Q: Which surface does this 82-residue minibinder cover on its target, a cytidyltransferase-like domain-containing protein from the Patescibacteria group?

The target sequence is MKTVMVFGTFDGIHEGHRAMLKEARSLGDRLIVVVAQDHIIEHIKGELPRVNLLKRFEHLQRKDYVDEVVIGDSELGVWHIVRSRKPNLIAVGHDQQALHENLLDHYGELGCRPELVLLSHYEVSKERTYPRY

The starting binder is GEEVDFENLSPEERHEIENQAANFVVKYRRKLERGELDFNDEEFKRKLRYFYAILEHYPDMFGEELSEYLREIYERYKAAQQ

The predicted pose of the binder on its target:
């Protein structure tokens, strides 16, 4: 079974998010979506998300192409969720370059060897890029 | 899990427990809002007891939002037992 993992805030799910998640799902047999915690979003973006964590979690769970939703790590750059779930593939949004770079910097510490794949560009007018590590 | 050593949790084990609690809360909060929650369901009672005991003994285990919803479900359960 090929497990794909993606990361995001998903603060309101629009057509761009759905297209991105469907592409990620097509790369494997099971899609795990890691949803950022409210305090992580506030730290990175300077404000709390408009939709709180558990509502974002629930909204993602309702999508037919999402197999599991997990809460992201409480600290940036620690990658505990990757160590725990050991995905075969991590799909990275085109606007998630800093997340990609941090994953590469910590690749030897993940305890697994996920393939890193860059997803297509999708227009997400209200979505903010994840990493300002 | 059935048996967890909360004094020796790895970060991975802690994160898994948090995700299990989130799944529980989302599932049963939705049922509660719809009037569809069977308070006598054995799986519900067992899980509620488990997660609420964690909340009581390890209040830092869950984030504030998750803790708040878990308390709400517990209070509604207790009210239904009268």

A: It covers the target helix bearing L54, F57, E58 and Q61, the strand at V70 and I71, and a helical stretch from H80 to R85. The binder's first helix runs across all of these, while its third meets the target around L54. Every structure and binding effect here is computed, with no experimental measurement behind it.

Q: Call the best design so far the template, with each candidate making swaps in that binder. What does A22V+V26T do in the first helix, where A22 rests on the target's F57 and V26 on F57 and E58?

A: It scores level with the template, which stays. V22 adds contact with target L54, and T26 hydrogen-bonds to Q61. Contacts with H80, S84 and D73 slip elsewhere, perhaps cancelling the gains.

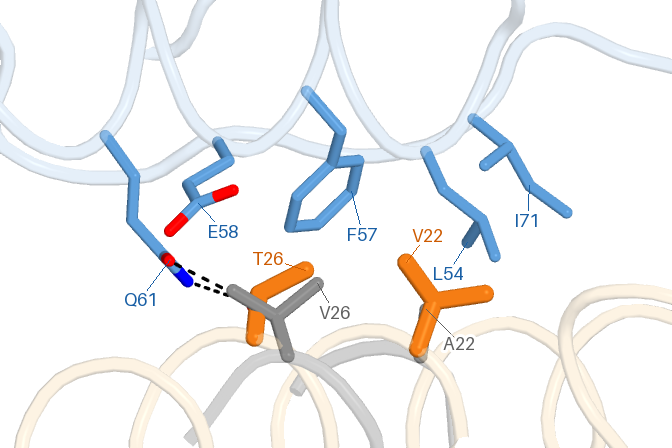
A22V+V26T near target L54, F57, E58 and Q61, with old side chains gray, new ones orange and target residues blue. Dashes in these pictures mark polar contacts in a single prediction; some don't hold up in repeat predictions, and the text doesn't count them.

Q: In the third helix, E65 lies against target N52 and L54, hydrogen-bonding to N52 and the L54 backbone, near the like-charged D38. What about E65M?

A: Predicted binding is about unchanged. Methionine keeps the packing on N52 and L54 but forms neither bond, and binder H15 loses touch with target D73. Relief from charge repulsion may balance these losses.

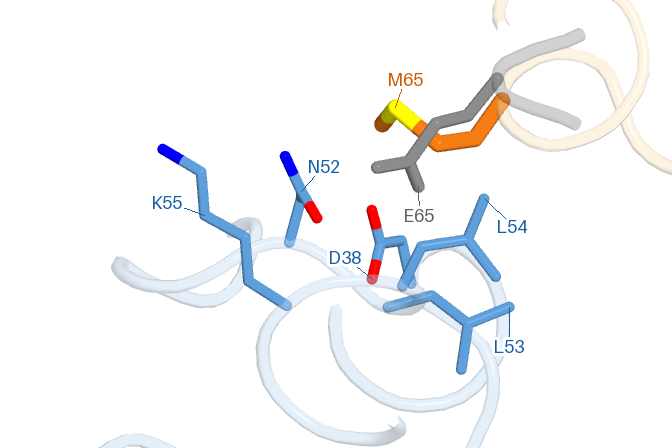
E65M beside target D38, N52 and L54.

Q: And E65A, cutting that same glutamate down to a methyl group?

A: This also ties with the template in silico, although alanine only grazes target L54. The glutamate apparently contributes little overall in this setting.

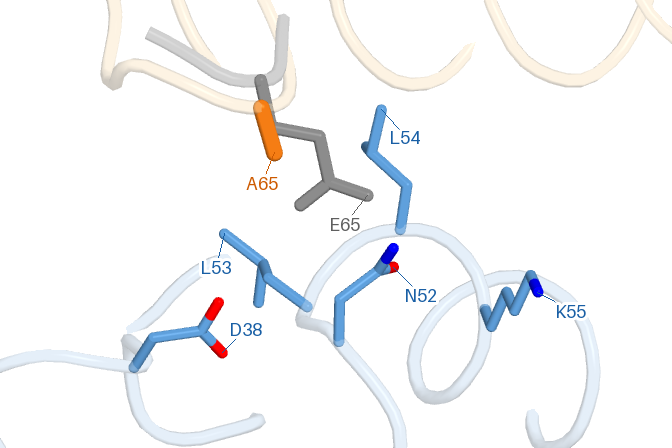
E65A with target D38, N52 and L54.

Q: G63, in a binder loop, has no steady contact with the target. How does G63N fare?

A: It outperforms the template in silico and replaces it. Asparagine only brushes target L53 and I71, and binder H15 loses its contact with D73, so the contacts hardly explain the gain. Replacing a flexible glycine may steady the loop.

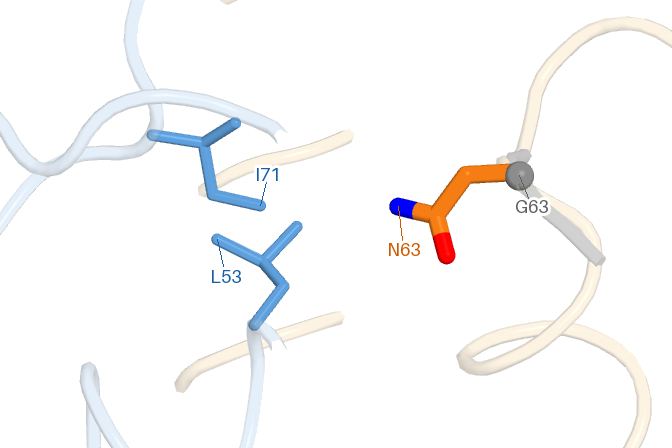
G63N near target L53 and I71.

Q: Y69, in the third helix, leans on target L54. What happens with Y69F?

A: The swap is computed to be unfavorable and is dropped. Phenylalanine makes no lasting target contact, so the hydroxyl may help hold this ring against L54.

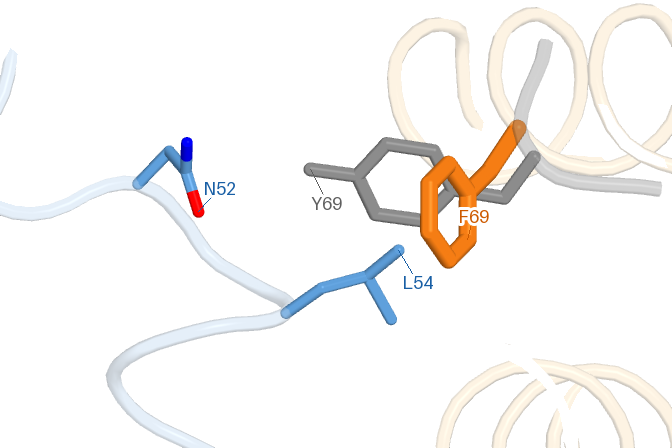
Y69F near target N52 and L54.

Q: E12, early in the first helix, touches target H80 and S84 and forms a salt bridge with R83. What of E12D?

A: It scores below the template. Aspartate still meets H80 and S84, but the bridge goes, as does binder H15's bond to the target's G72 backbone. The side chain may be too short to fill this spot, despite having the same charge.

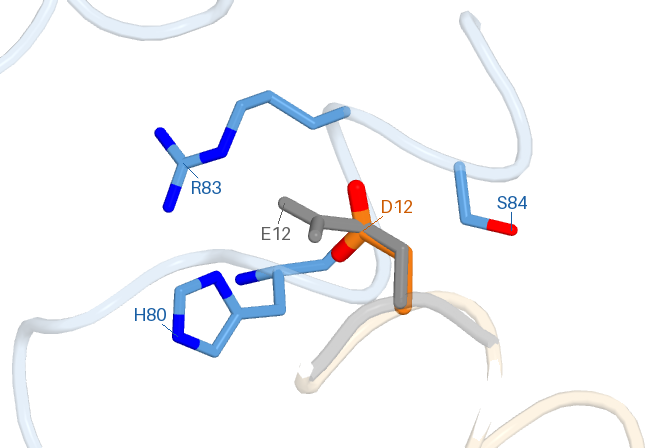
E12D facing target H80, R83 and S84.

Q: A turn along, H15 hydrogen-bonds to the backbone of target I71 and G72 and sits against G72 and I81. How does H15F compare?

A: By the model, it is less likely to bind. Phenylalanine lies against target D73 and H80, giving up both the backbone bonds and I81. The larger ring probably fits poorly in histidine's place.

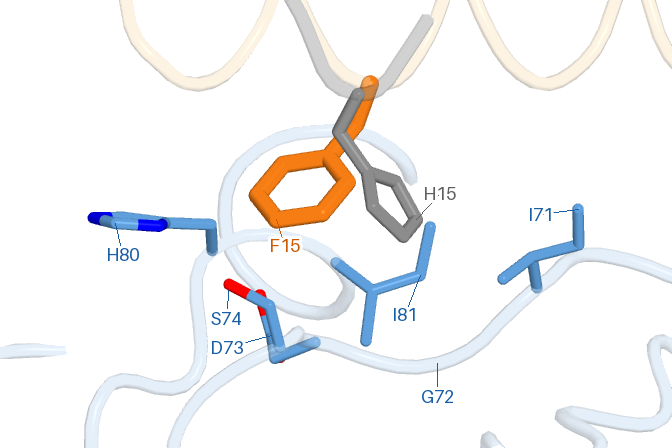
H15F among target I71, G72, D73, H80 and I81.

Q: R30, late in the first helix, forms a salt bridge with target E58 but sits near the positive R62. What does R30W do?

A: It is predicted to diminish binding. Tryptophan lies against R62, removing the repulsion along with the bridge. Its bulk may be awkward at this polar edge.

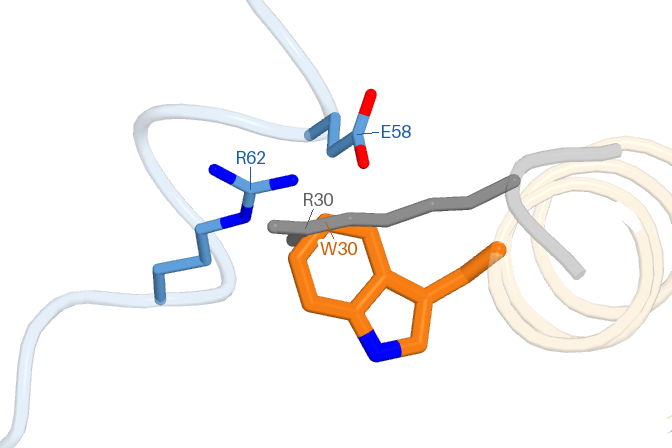
R30W beside target E58 and R62.

Q: R49 in the second helix and A79 in the third have no steady target contacts. What about R49E+A79E?

A: The candidate scores about the same, and the template stays. Neither glutamate engages the target, so the added negative charge seems to matter little there.

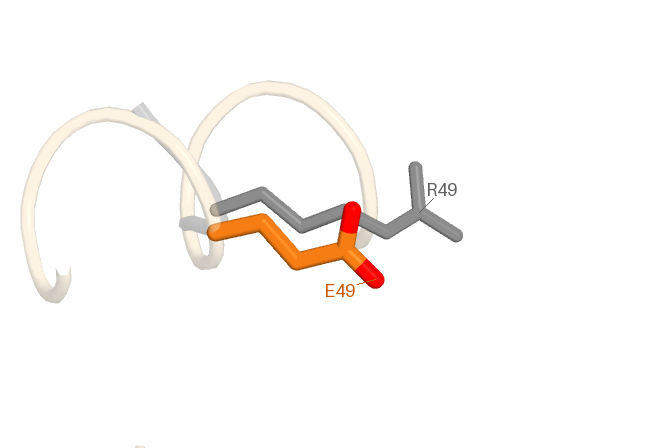
R49E, with no target residue close enough to draw.

Q: N23, midway along the first helix, rests on target F57 and hydrogen-bonds to Q61. How does N23L do?

A: It underperforms by a wide margin in silico. Leucine keeps the F57 contact but cannot bond to Q61. That suggests the polar pairing matters, and that covering Q61 with a nonpolar group is costly.

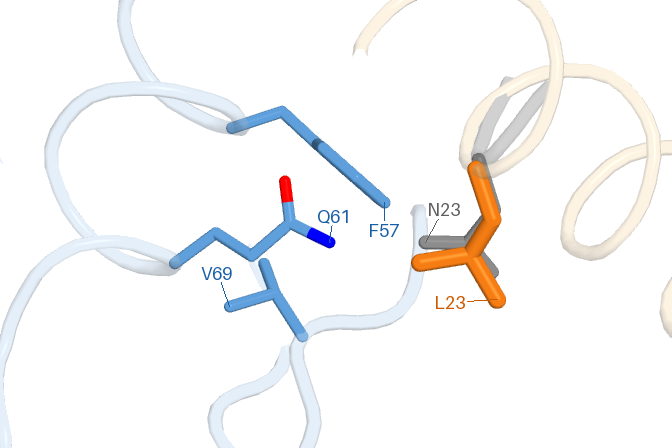
N23L against target F57 and Q61.

Q: Back at E12, with its contacts to target H80 and S84 and its bridge to R83, what does E12M give?

A: Predicted binding holds about steady, so the template stays. Methionine touches H80 and S84 without any salt bridge. Since aspartate also loses the bridge and does worse, a long, flexible side chain may count for more than charge.

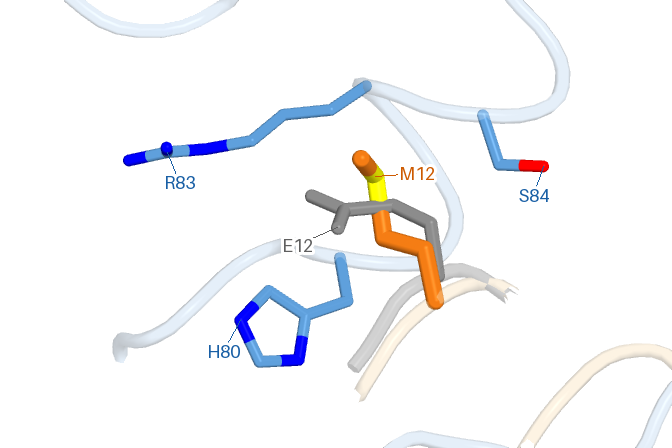
E12M facing target H80, R83 and S84.

Q: E65 bonds to target N52 and the L54 backbone near D38, and its neighbor L66 presses on L54. What about E65Q+L66V?

A: The pair is predicted to boost binding greatly and becomes the template. Q65 hydrogen-bonds to target D38 and the backbone of L53 and L54, packing along N52 to L54, while V66 retains the L54 contact. Binder H15 also regains D73, and E16 meets S84. Turning a repulsion into a hydrogen bond plausibly helps, but the swaps arrive together, so neither can take the credit.

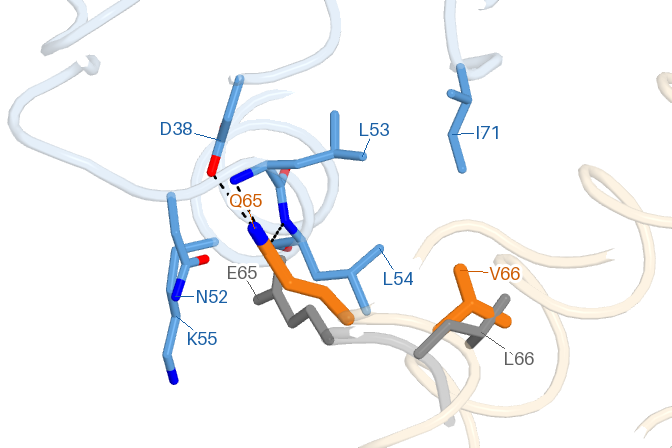
E65Q+L66V with target D38, N52, L53 and L54.

Q: E18, in the first helix, only skims target I71. What does E18V change?

A: It scores far below the template. Valine skims I71 too, but binder H15 loses its bond to target D73, and E16 its packing on S84 and R85. The local contact does not explain the drop; a beta-branched residue here may disturb the helix.

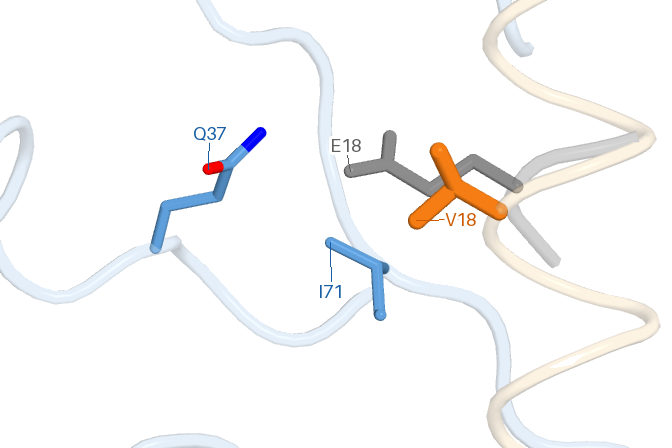
E18V near target Q37 and I71.

Q: In this template, the loop's N63 hydrogen-bonds to target Q37 and touches L53. How does N63Y fare?

A: It is computed to be strongly unfavorable. Tyrosine keeps the bond and packs against Q37, L53 and I71, yet binder A22 loses I71, and E16 loses packing on S84 and R85. The big ring may nudge the first helix out of place.

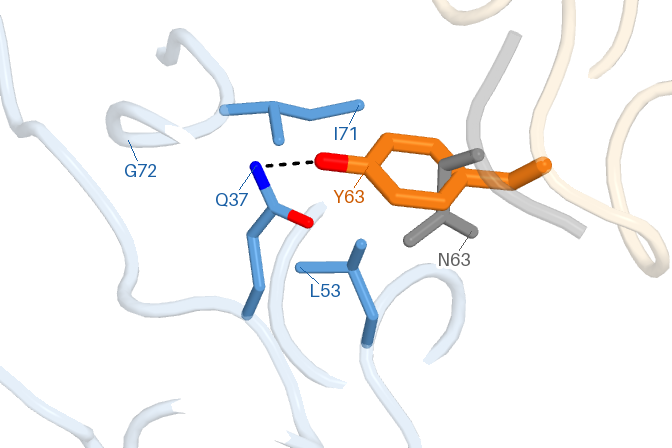
N63Y among target Q37, L53 and I71.

Q: N19, in the first helix, lies on target V70 and I71 and bonds to the I71 backbone, while N63 holds Q37 and L53. What about N19G+N63D?

A: The model makes this candidate far less likely to bind, and cannot place it on the target with confidence. Glycine removes the side chain that bonds to the strand and can loosen a helix, while aspartate adds charge at the loop. Either or both could be responsible.

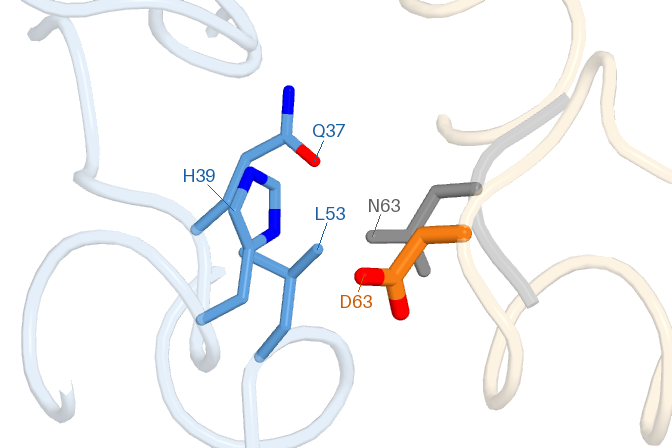
N63D with target Q37, H39 and L53.

Q: H15 now bonds to target D73 and the I71 and G72 backbone, and touches G72, D73 and I81. What does H15V do?

A: It scores above the template and takes its place. Valine keeps only the I81 contact, while binder E12 loses H80 and N19 loses packing on I71. Fewer contacts do not readily explain a gain, but a compact nonpolar group may suit I81 without the cost of burying a polar ring or fitting phenylalanine's bulk.

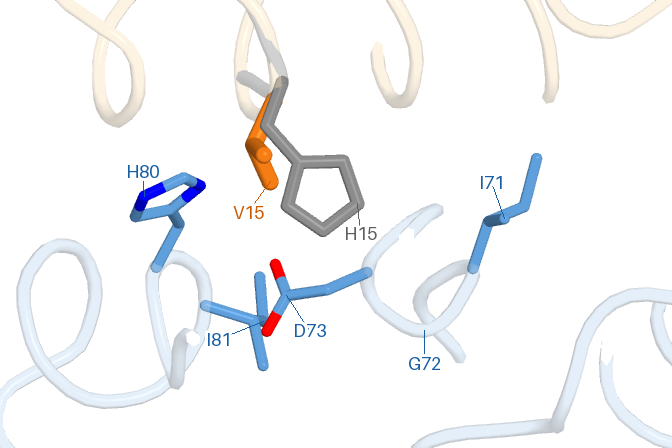
H15V among target I71, G72, D73 and I81.

Q: Q65 bonds to target D38 and the L53 and L54 backbone, and Y69 leans on L54. What comes of Q65E+Y69T?

A: The result is a draw in silico, so the template stays. E65 keeps the backbone bonds and gains one to target N52, but faces D38 with like charge. T69 hardly reaches L54, and binder R29 gains a bridge to target E58. Unless these effects mask one another, neither glutamine nor tyrosine is essential, which cautions against crediting Q65 alone for the earlier gain.

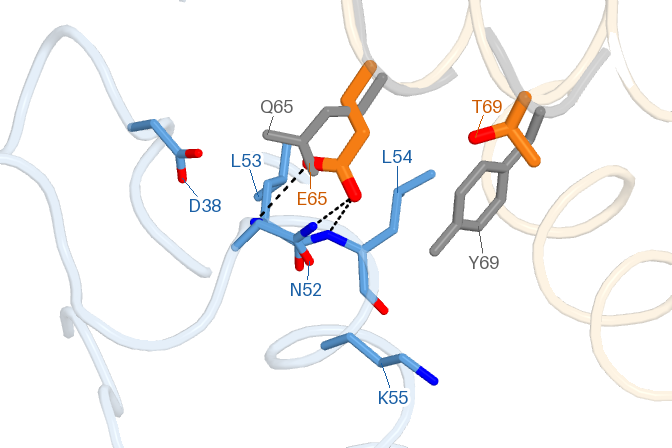
Q65E+Y69T with target D38, N52, L53 and L54.

Q: R30 still bridges to target E58 beside R62. How does R30F compare?

A: It is computed to be about neutral and is not kept. Phenylalanine makes only glancing contact with E58 and R62. The bridge thus seems dispensable, and tryptophan's penalty more likely reflects size, though the templates differ.

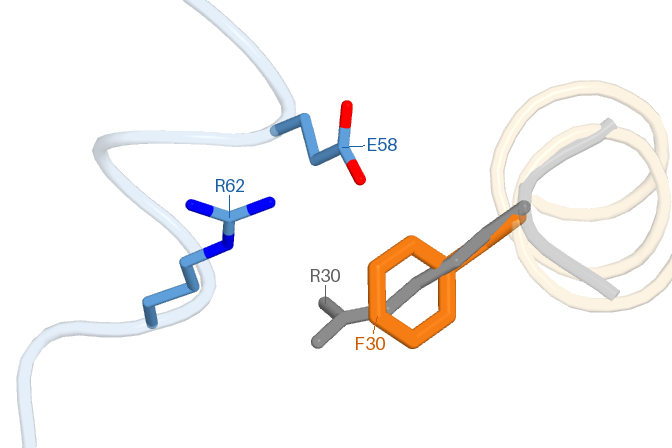
R30F beside target E58 and R62.

Q: At the start of the first helix, P11 rests on target H80, while E12 touches R83 and S84 and bridges to R83. What about P11G+E12F?

A: The pair underperforms the template in silico. G11 scarcely meets H80, and F12 lies on H80 and S84 without the bridge. Methionine tolerates losing that bridge, so the stiff ring or a loosened helix start is a likelier cause, though the two cannot be separated.

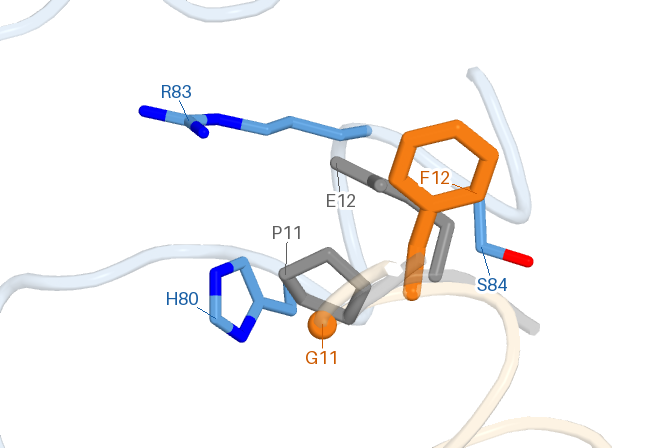
P11G+E12F facing target H80, R83 and S84.

Q: Which design comes out best overall?

A: The template carrying H15V+G63N+E65Q+L66V. It scores far above the starting binder, and its predicted interface is confident.

Its sequence is GEEVDFENLSPEERVEIENQAANFVVKYRRKLERGELDFNDEEFKRKLRYFYAILEHYPDMFNEQVSEYLREIYERYKAAQQ

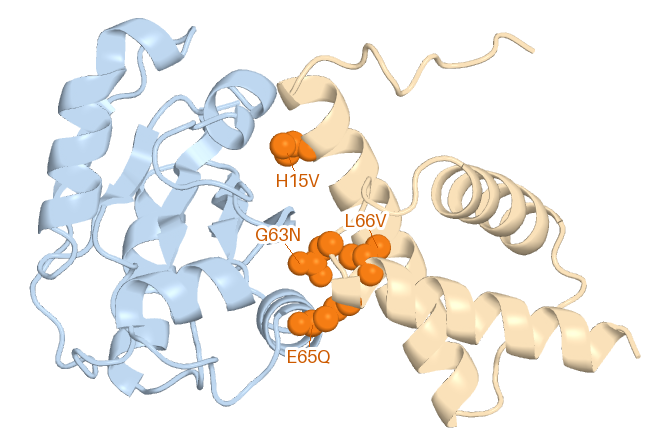
The final complex, with the target pale blue, the binder pale orange and side chains that differ from the start as orange spheres.

Q: What does this target want from a binder?

A: The predictions favor a first helix that combines compact packing with well-placed amides. Binder N23 pairs with target Q61 beside F57, and N19 bonds to the I71 backbone, although N19 is never changed alone. Small nonpolar side chains fit at binder 15, against target I81, and at 22 and 26, over F57. Position 12 prefers a long, flexible residue, glutamate or methionine, near target S84, while E16 forms a salt bridge with R85.

At the other patch, the predictions favor asparagine at binder 63, by target Q37 and L53, and the combination of Q65 and V66 around L54. Glutamate at 65 is tolerated when paired with T69.

The model disfavors bulky rings at binder 15 and 63, tryptophan at 30, leucine at 23, valine at 18, aspartate at 12 and phenylalanine at 69. The pairs N19G+N63D and P11G+E12F are also best avoided. Across this surface, a side chain's fit appears to matter more to predicted binding than how many contacts it adds.